# Nanobody design against bacterial ribosomal protein bS6

The target is the bacterial small ribosomal subunit protein bS6: MAENGRHEYELVYILHPDMDEEGILALNERLGQIVQEQQGEVTTTELWGRRTLAYPIQKHFEGHYVLHRFLLPPEATGEIDRFLRLNENVLRHLMLRLDK

The starting nanobody, numbered sequentially along its chain: QVQLQESGGGLVQAGGSLRLSCAASGTDLRIFVAGWYRQAPGKERELVASIFTARGTKYADSVKGRFTISRDNAKNTVYLQMNSLKPEDTAVYYCAVSDDLEALLSGEFDYWGQGTQVTVSS

Predicted starting complex, target first:
């Protein structure tokens, strides 16, 4: 839902299977900080755990799945996208705007 | 190996409703994007709706407000509720899935069902 110039987004990302729990949590925290710095708010975090993929991503047959929902000004989505794209441990991500 | 079985198609009068089901076996669908496609004779397949989470959905403009995609992960099943059906909705409807998250937007799916016929008479 749009709220004070913010829209609701759902983000799923898949992390390198060799990341340990500490690394996953640190990445989740950093993403939350970026969302907050961009005048957003994380409303949901779900750790789906290590999952086997039907197709490999970058030669990996497994990955750690994380889901977030957050409120964010639409002009700031590029910053979230850039953070994930530049991180070597992020194999894939998808951001979807929920209030459309 | 992922296998998909559609059901729920049939003949219905304009203005009526149908509910399509797509049962999956051989995998846990939770991490898959699922979608429904349709193909009328002589036409290209077109994406009708796609879903990843209960709230992560996308619809073709032509069905928005009339069709609802949903999933039941406990039953490993994807549904398409079709209301206010029109003759233009007549097509073979296909269920499809992919574990490539981009499929939600691109509509490029890896595993397909055999299709179920929906015929809407005027």
């Amino acid at each position: 839902m749009a709220e004070n110039g913010r829209h609701e987004y759902e983000l799923v990302y898949i992390l390198h299977p060799d990341m340990d729990e500490e690394g996953i949590l640190a990445l989740n925290e950093r993403l939350g900080q970026i969302v907050q710095e961009q005048q957003g708010e994380v409303t949901t975090t779900e750790l789906w755990g290590r999952r086997t993929l039907a197709y490999p991503i970058q030669k990996h047959f497994e990955g750690h799945y994380v889901l977030h929902r957050f409120l964010l000004p639409p002009e700031a989505t590029g910053e979230i996208d850039r953070f994930l794209r530049l991180n070597e441990n992020v194999l894939r991500h998808l951001m979807l705007r929920l209030d459309k | 190996q992922v296998q998909l079985q559609e059901s729920g198609g049939g003949l219905v009068q304009a203005g009526g409703s149908l509910r399509l089901s797509c049962a999956a076996s051989g995998t846990d669908l939770r991490i898959f994007v699922a979608g429904w496609y349709r193909q009328a004779p002589g036409k290209e397949r077109e994406l009708v709706a796609s879903i990843f989470t209960a709230r992560g959905t996308k619809y073709a403009d032509s069905v928005k407000g009339r069709f609802t995609i949903s999933r039941d992960n406990a039953k490993n099943t994807v549904y398409l509720q079709m209301n206010s059906l029109k003759p233009e909705d007549t097509a073979v409807y296909y269920c499809a899935v992919s574990d490539d998250l981009e499929a939600l937007l691109s509509g490029e799916f890896d595993y397909w069902g055999q299709g179920t016929q929906v015929t809407v008479s005027s």

All structures and outcomes described here are model predictions, and none comes from an experiment.

1. The first round makes the replacement F52V in CDR2 of the nanobody, where the phenylalanine packs against V12 and W48 on the target's strands. Predicted binding is reduced. The model cannot place the variant with confidence, and a plausible reading is that valine is too short to cover the hydrophobic surface under the ring.

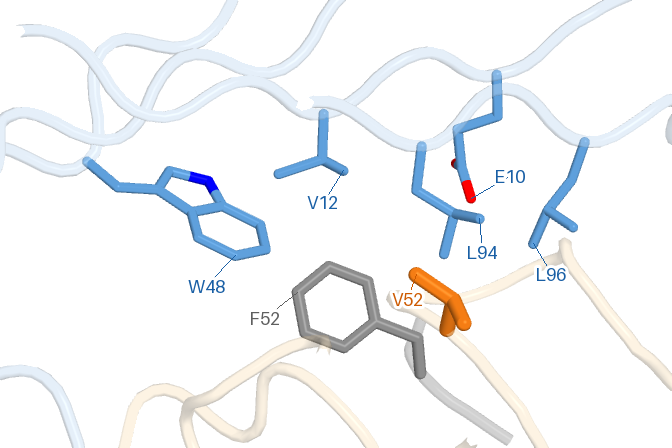
F52V near target E10, V12, W48, L94 and L96, with the old side chain in gray, the new one in orange and target residues in blue. In every panel, a dashed line is a polar contact in that particular model; the description keeps to bonds found in a majority of the models.

2. This round combines T53A, G56L and D110N. In CDR2, T53 hydrogen-bonds to target E10 and packs against E10 and W48, while G56 only grazes E10 and L96; D110, in CDR3, has no steady partner. The calculation disfavors the set. No reliable pose emerges. Losing the hydroxyl or crowding E10 with leucine could each be costly, but the effects cannot be separated.

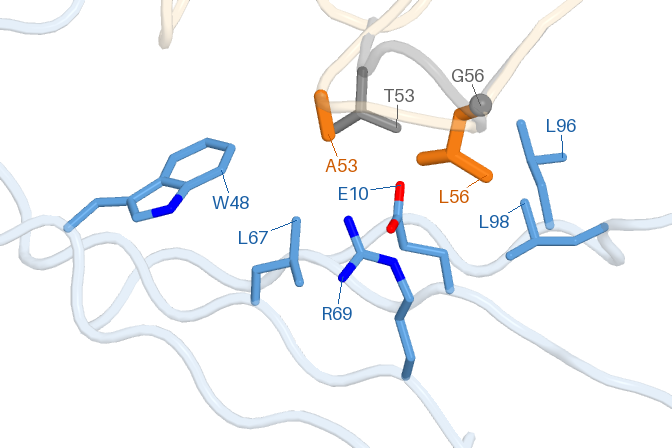
T53A and G56L, with target E10, W48, L67, R69, L96 and L98.

3. Next come F32M, T53I and L104V. F32, in CDR1, rests on target loop residue A54, T53 engages E10 and W48, and L104, in CDR3, lies across target L94 and L96. The predicted effect is negative, and the pose becomes uncertain. Isoleucine keeps threonine's branching but cannot hydrogen-bond to E10, though the other replacements may matter as much.

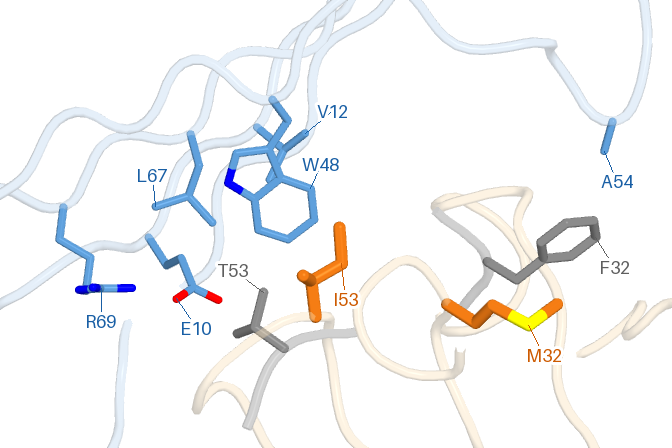
T53I and F32M, with target E10, V12, W48, A54, L67 and R69.

4. D28R, F32I and L101F are tried together. D28, in CDR1, forms a salt bridge with target R51, F32 touches A54, and L101, in CDR3, sits against V12, I14 and L94. Predicted affinity is about the same, so the starting design remains the current lead. The pose shifts: F101 keeps the leucine's partners and adds target Y65, R92 and H93, and F52 reaches L96. Meanwhile R28 finds no steady partner, I32 only brushes R51, and the binder's R30 and I31 lose their packing on W48, R51 and Y65. Gains around CDR3 may offset the loosening of CDR1.

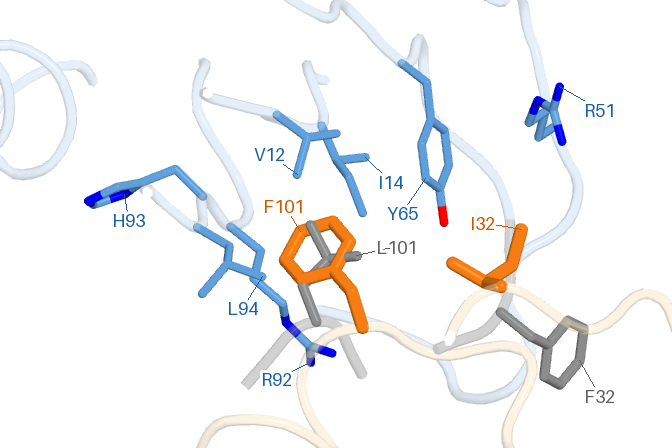
L101F and F32I, with target V12, I14, R51, Y65, R92, H93 and L94.

5. L105I alters a CDR3 leucine that packs against target L94. Predicted binding is essentially unchanged, and the replacement is not kept. Swapping one hydrophobic isomer for another is mild chemistry, but the variant's pose is too uncertain to say whether the contact survives.

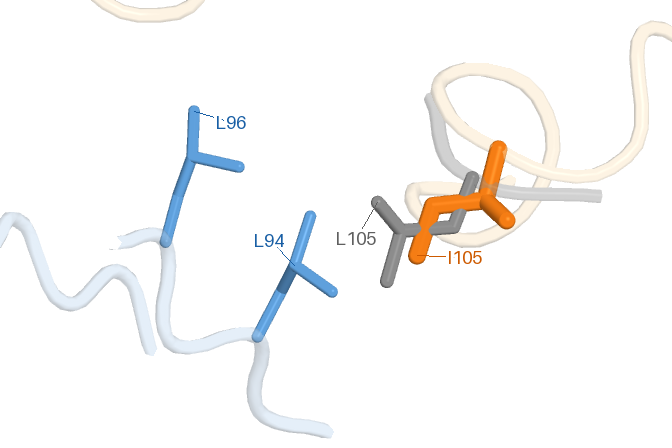
L105I beside target L94 and L96.

6. This round brings together R30I, F32I and D110N. R30, in CDR1, packs on target W48 while holding its positive charge close to R51; F32 contacts A54, and D110 has no lasting contact. Predicted affinity is lower. Without a dependable pose, no single cause can be identified. Whatever is gained by removing the charge near R51 does not carry this combination.

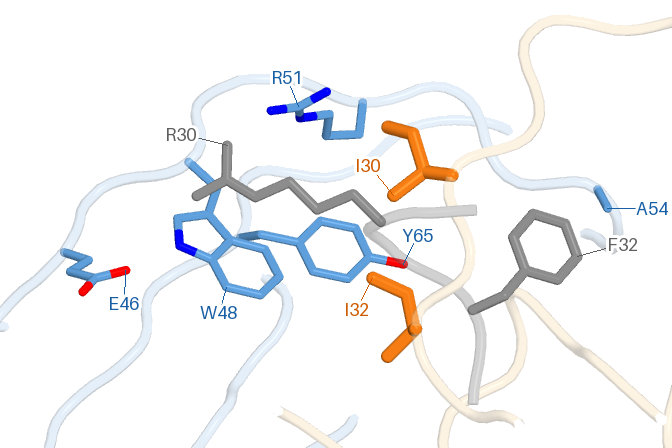
R30I and F32I laid onto the earlier design's pose, with target E46, W48, R51, A54 and Y65.

7. G56D puts a side chain on the CDR2 glycine that lightly touches target E10 and L96. It is disfavored by the calculation. The model settles on no clear arrangement, and repulsion between the new carboxylate and E10 is the likely reason.

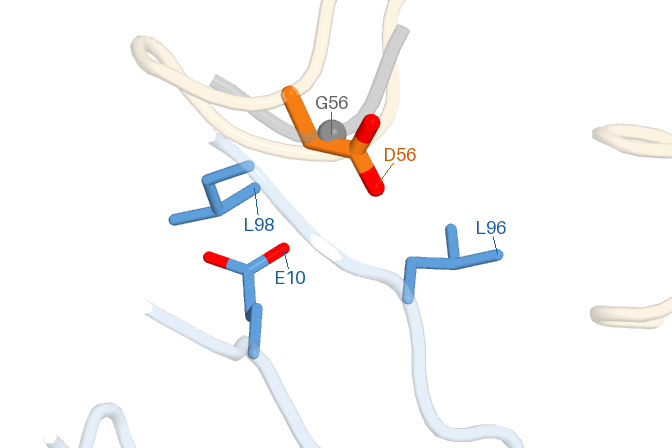
G56D with target E10, L96 and L98.

8. G56S changes the same glycine, at the edge of target E10 and L96. The predicted effect is positive, and this variant becomes the current lead. S56 hydrogen-bonds to E10, joining T53 on that carboxylate, while the binder's Y111 loses its packing against target Y55. A small, neutral donor appears to suit a spot where aspartate would bring a like charge and leucine offers no hydrogen bond.

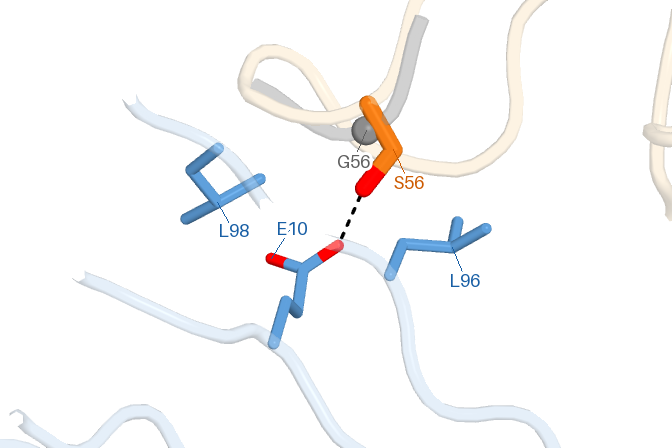
G56S with target E10, L96 and L98.

9. D99G removes a CDR3 side chain that, in the current lead, packs on target A54 and hydrogen-bonds to its backbone. The calculation shows no real change, and D99 stays. Glycine only skims A54 and Y55. The binder's F32 gains packing on A54, while its Y111 leaves A54 and its I31 leaves R51. The aspartate seems dispensable, perhaps because F32 makes up for it.

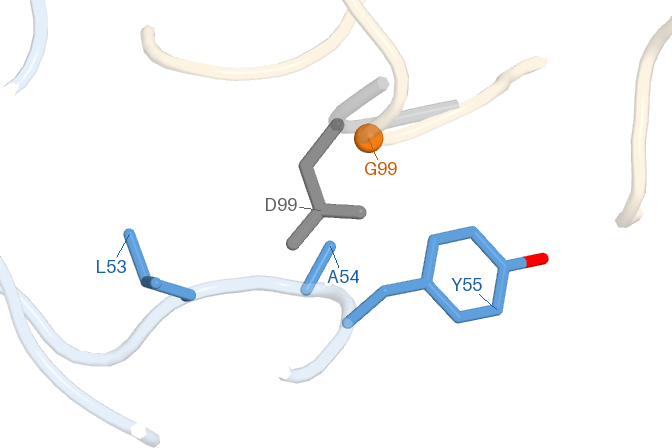
D99G against target L53, A54 and Y55.

10. The replacement here is R30Q. In the current lead, R30 makes a salt bridge with target E46 and packs on W48, but also lies near the like charge of R51. Predicted binding is improved, and Q30 is carried forward. Glutamine keeps the W48 packing and hydrogen-bonds to R51. Turning a repulsion into a hydrogen bond, which isoleucine could not do, probably outweighs the lost salt bridge.

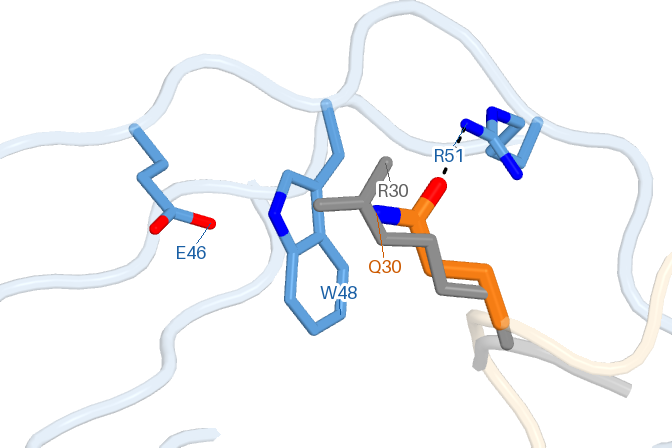
R30Q with target E46, W48 and R51.

11. S56D, L104G and Y111F go in together. S56 donates its hydrogen bond to target E10, L104 packs on L96, and Y111, in CDR3, touches A54. Predicted affinity is much lower, and the model loses any well-defined pose. Aspartate at 56 was already unfavorable alone, and removing the side chain at 104 may add to the cost, although the shares are unknown.

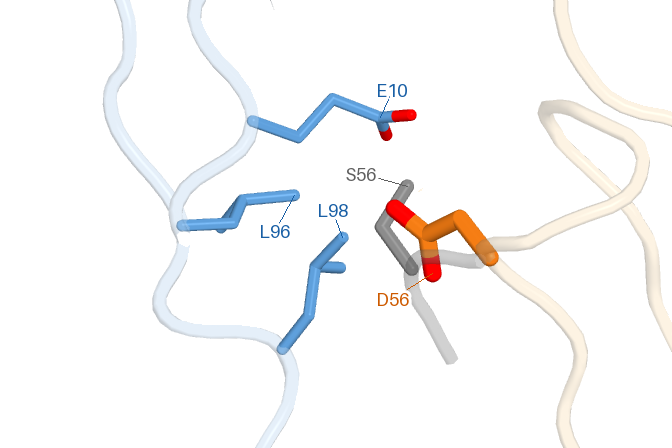
S56D near target E10, L96 and L98.

12. F52L changes the ring that lies against target V12 and W48. The predicted effect is negative. Leucine still packs on V12 but no longer on W48. Hydrophobic character alone therefore seems insufficient, and the position probably needs the reach and flat face of phenylalanine to engage both residues.

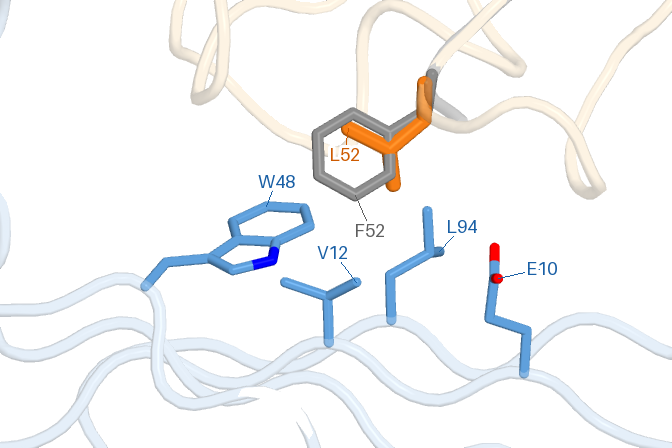
F52L with target E10, V12, W48 and L94.

13. This round tests D28R, T53A and L104Y. D28 pairs with target R51, T53 hydrogen-bonds to E10 and packs on E10 and W48, and L104 rests on L96. The combination is strongly disfavored by the calculation. R28 only grazes R51 and T52, A53 retains just the packing on E10, and Y104 stays on L96. The binder's F52 trades W48 for L94 and L96, and its R55 gains a backbone hydrogen bond with E10. Losing the salt bridge, the hydroxyl and the hold on W48 together could explain the drop; D28R alone cannot be blamed, having also appeared in a neutral round.

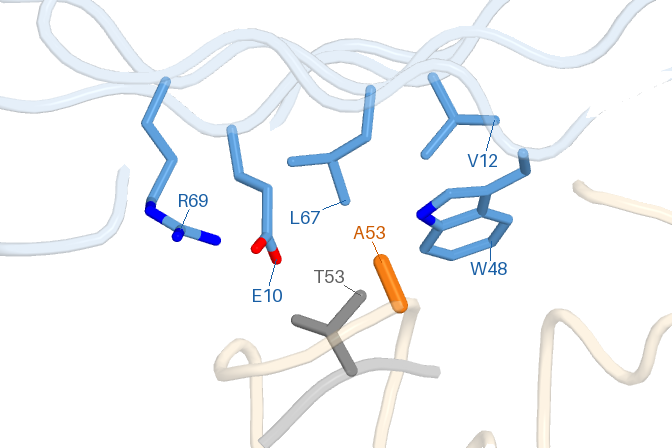
T53A with target E10, V12, W48, L67 and R69.

14. L104F enlarges the CDR3 residue that packs against target L96. Predicted affinity barely moves, and the current lead keeps its leucine. F104 also packs on L96; elsewhere, the binder's L101 picks up target H93 and its R55 loses packing on R69. There appears to be room for a ring, but little to gain from one.

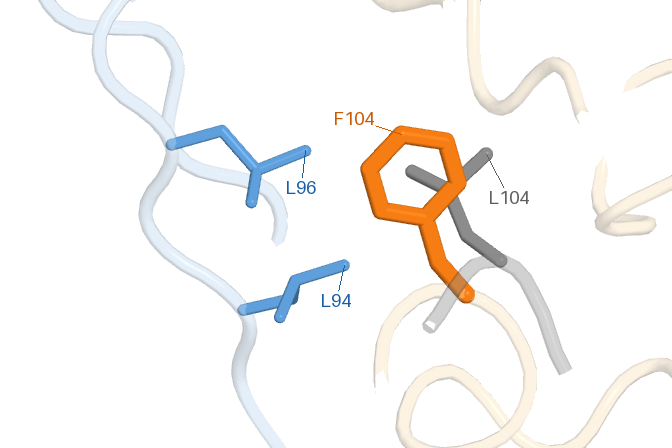
L104F beside target L94 and L96.

15. F52V is now made in a lead carrying Q30 and S56, with F52 still packed on target V12 and W48. Predicted binding is greatly reduced. Again the variant cannot be positioned reliably. The added hydrogen bonds evidently do not substitute for the ring, consistent with valine being too small for this surface.

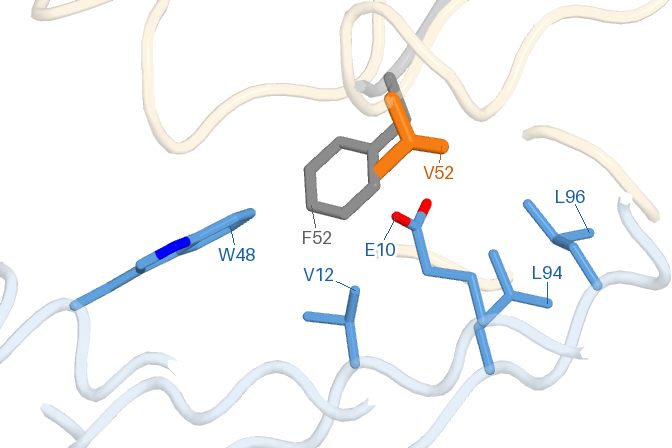
F52V with target E10, V12, W48, L94 and L96.

16. D99G, L104M and S106T all fall in CDR3. D99 packs on target A54 and hydrogen-bonds to the backbone of A54 and Y55, L104 contacts L96, and S106 has no steady partner. The calculation favors the set, which becomes the current lead. M104 spans both L94 and L96, G99 lightly touches A54 and Y55, and T106 stays out of steady contact. The binder's F32 takes over from its Y111 on A54. Flexible methionine may fit the leucine pair better, and D99G was neutral in an earlier lead, but no variant isolates the source of the gain.

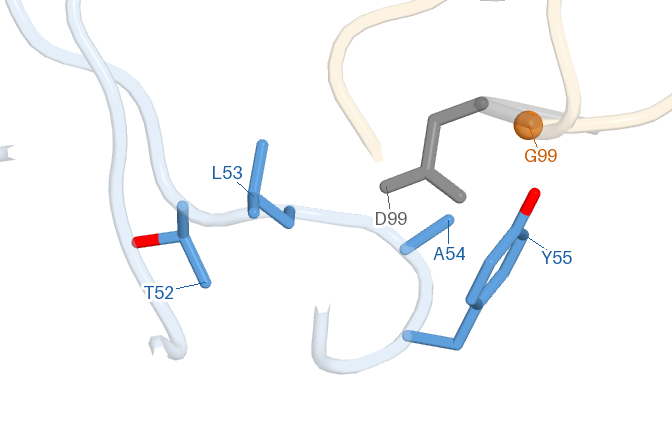
D99G against target T52, L53, A54 and Y55.

17. F32M, T53R and G99V are introduced together. F32 packs on target A54, T53 holds E10 and W48, and G99 skirts A54 and Y55. The predicted effect is strongly negative. No trustworthy pose is found. Arginine could in principle pair with E10, but may be too bulky here and would bring positive charge near target R69. The other replacements could also disturb the fit around A54.

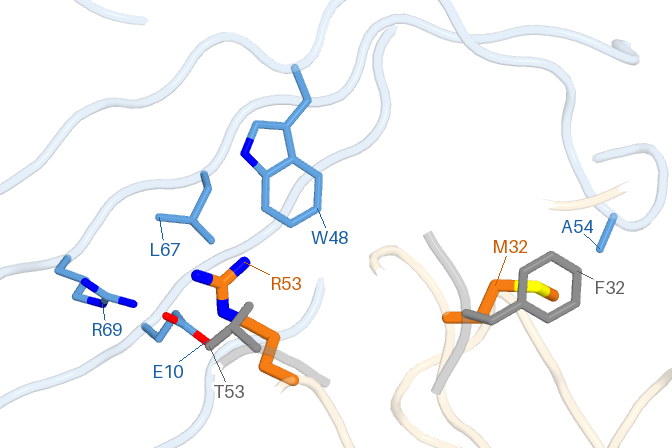
T53R and F32M, with target E10, W48, A54, L67 and R69.

18. This round makes F52Y, D100Y and L101R. F52 covers target V12 and W48. D100, in CDR3, forms a salt bridge with R92 and both packs against and hydrogen-bonds to Y55, while L101 sits on V12, I14 and L94. Predicted affinity is far lower, with no convincing placement of the nanobody. The set removes a salt bridge and brings a charge and a hydroxyl onto hydrophobic surface, any of which could contribute.

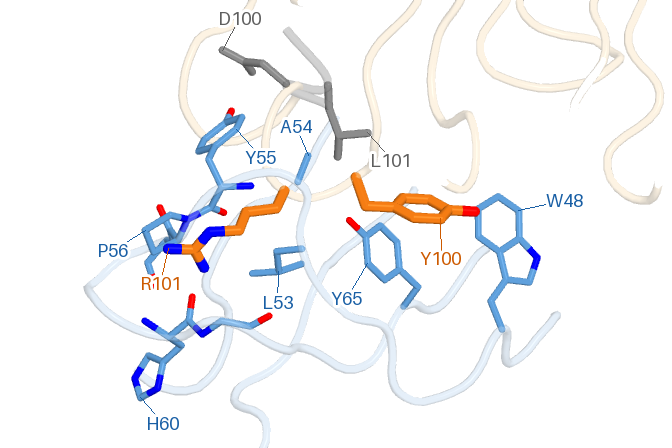
L101R and D100Y laid onto the earlier design's pose, with target residues including W48, A54, Y55, H60, F61 and Y65.

The best design overall comes from round 16 and carries R30Q, G56S, D99G, L104M and S106T. Its predicted binding is far better than that of the starting nanobody, and its interface is modelled with confidence.

The final sequence: QVQLQESGGGLVQAGGSLRLSCAASGTDLQIFVAGWYRQAPGKERELVASIFTARSTKYADSVKGRFTISRDNAKNTVYLQMNSLKPEDTAVYYCAVSGDLEAMLTGEFDYWGQGTQVTVSS

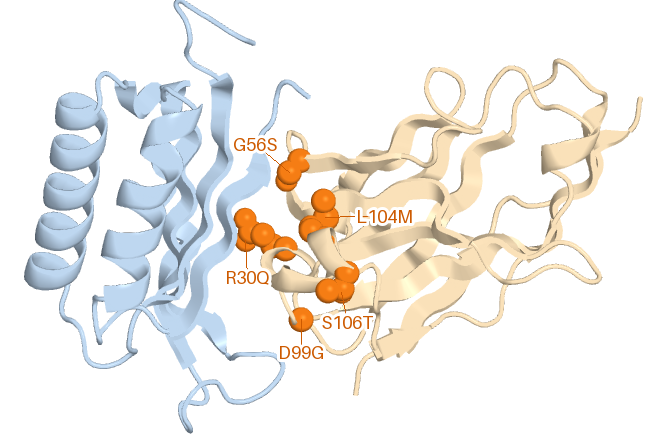
The final complex, with the target in pale blue, the binder in pale orange and side chains that differ from the start as orange spheres.

The predictions favor a binder that covers the hydrophobic face of this target's strands. Phenylalanine at binder position 52, bridging target V12 and W48, is the best-supported requirement, since both valine and leucine lower predicted affinity. L101, M104 and L105 extend the cover over target V12, I14, L94 and L96. These CDR3 positions seem to allow some hydrophobic variation, with phenylalanine at 104 and isoleucine at 105 each about neutral.

Around that surface, the calculation favors neutral hydrogen-bonding side chains next to the target's charges: serine at 56 for E10, and glutamine at 30 for R51, where it also packs on W48. T53 likewise serves E10, and every variant replacing it is disfavored, though always with other changes present. The final model also retains salt bridges from binder D28, R55 and D100 to target R51, E8 and R92 respectively, along with I31 on R51 and Y65 and F32 on A54; their individual worth is untested. Position 99 can do without a side chain.

The predictions argue against shrinking F52, placing an acid beside target E10, or keeping arginine at 30 next to target R51. On the weaker evidence of combined replacements, they also discourage giving up the hydroxyl at 53, cutting back the side chain at 104, or putting a charge at 101.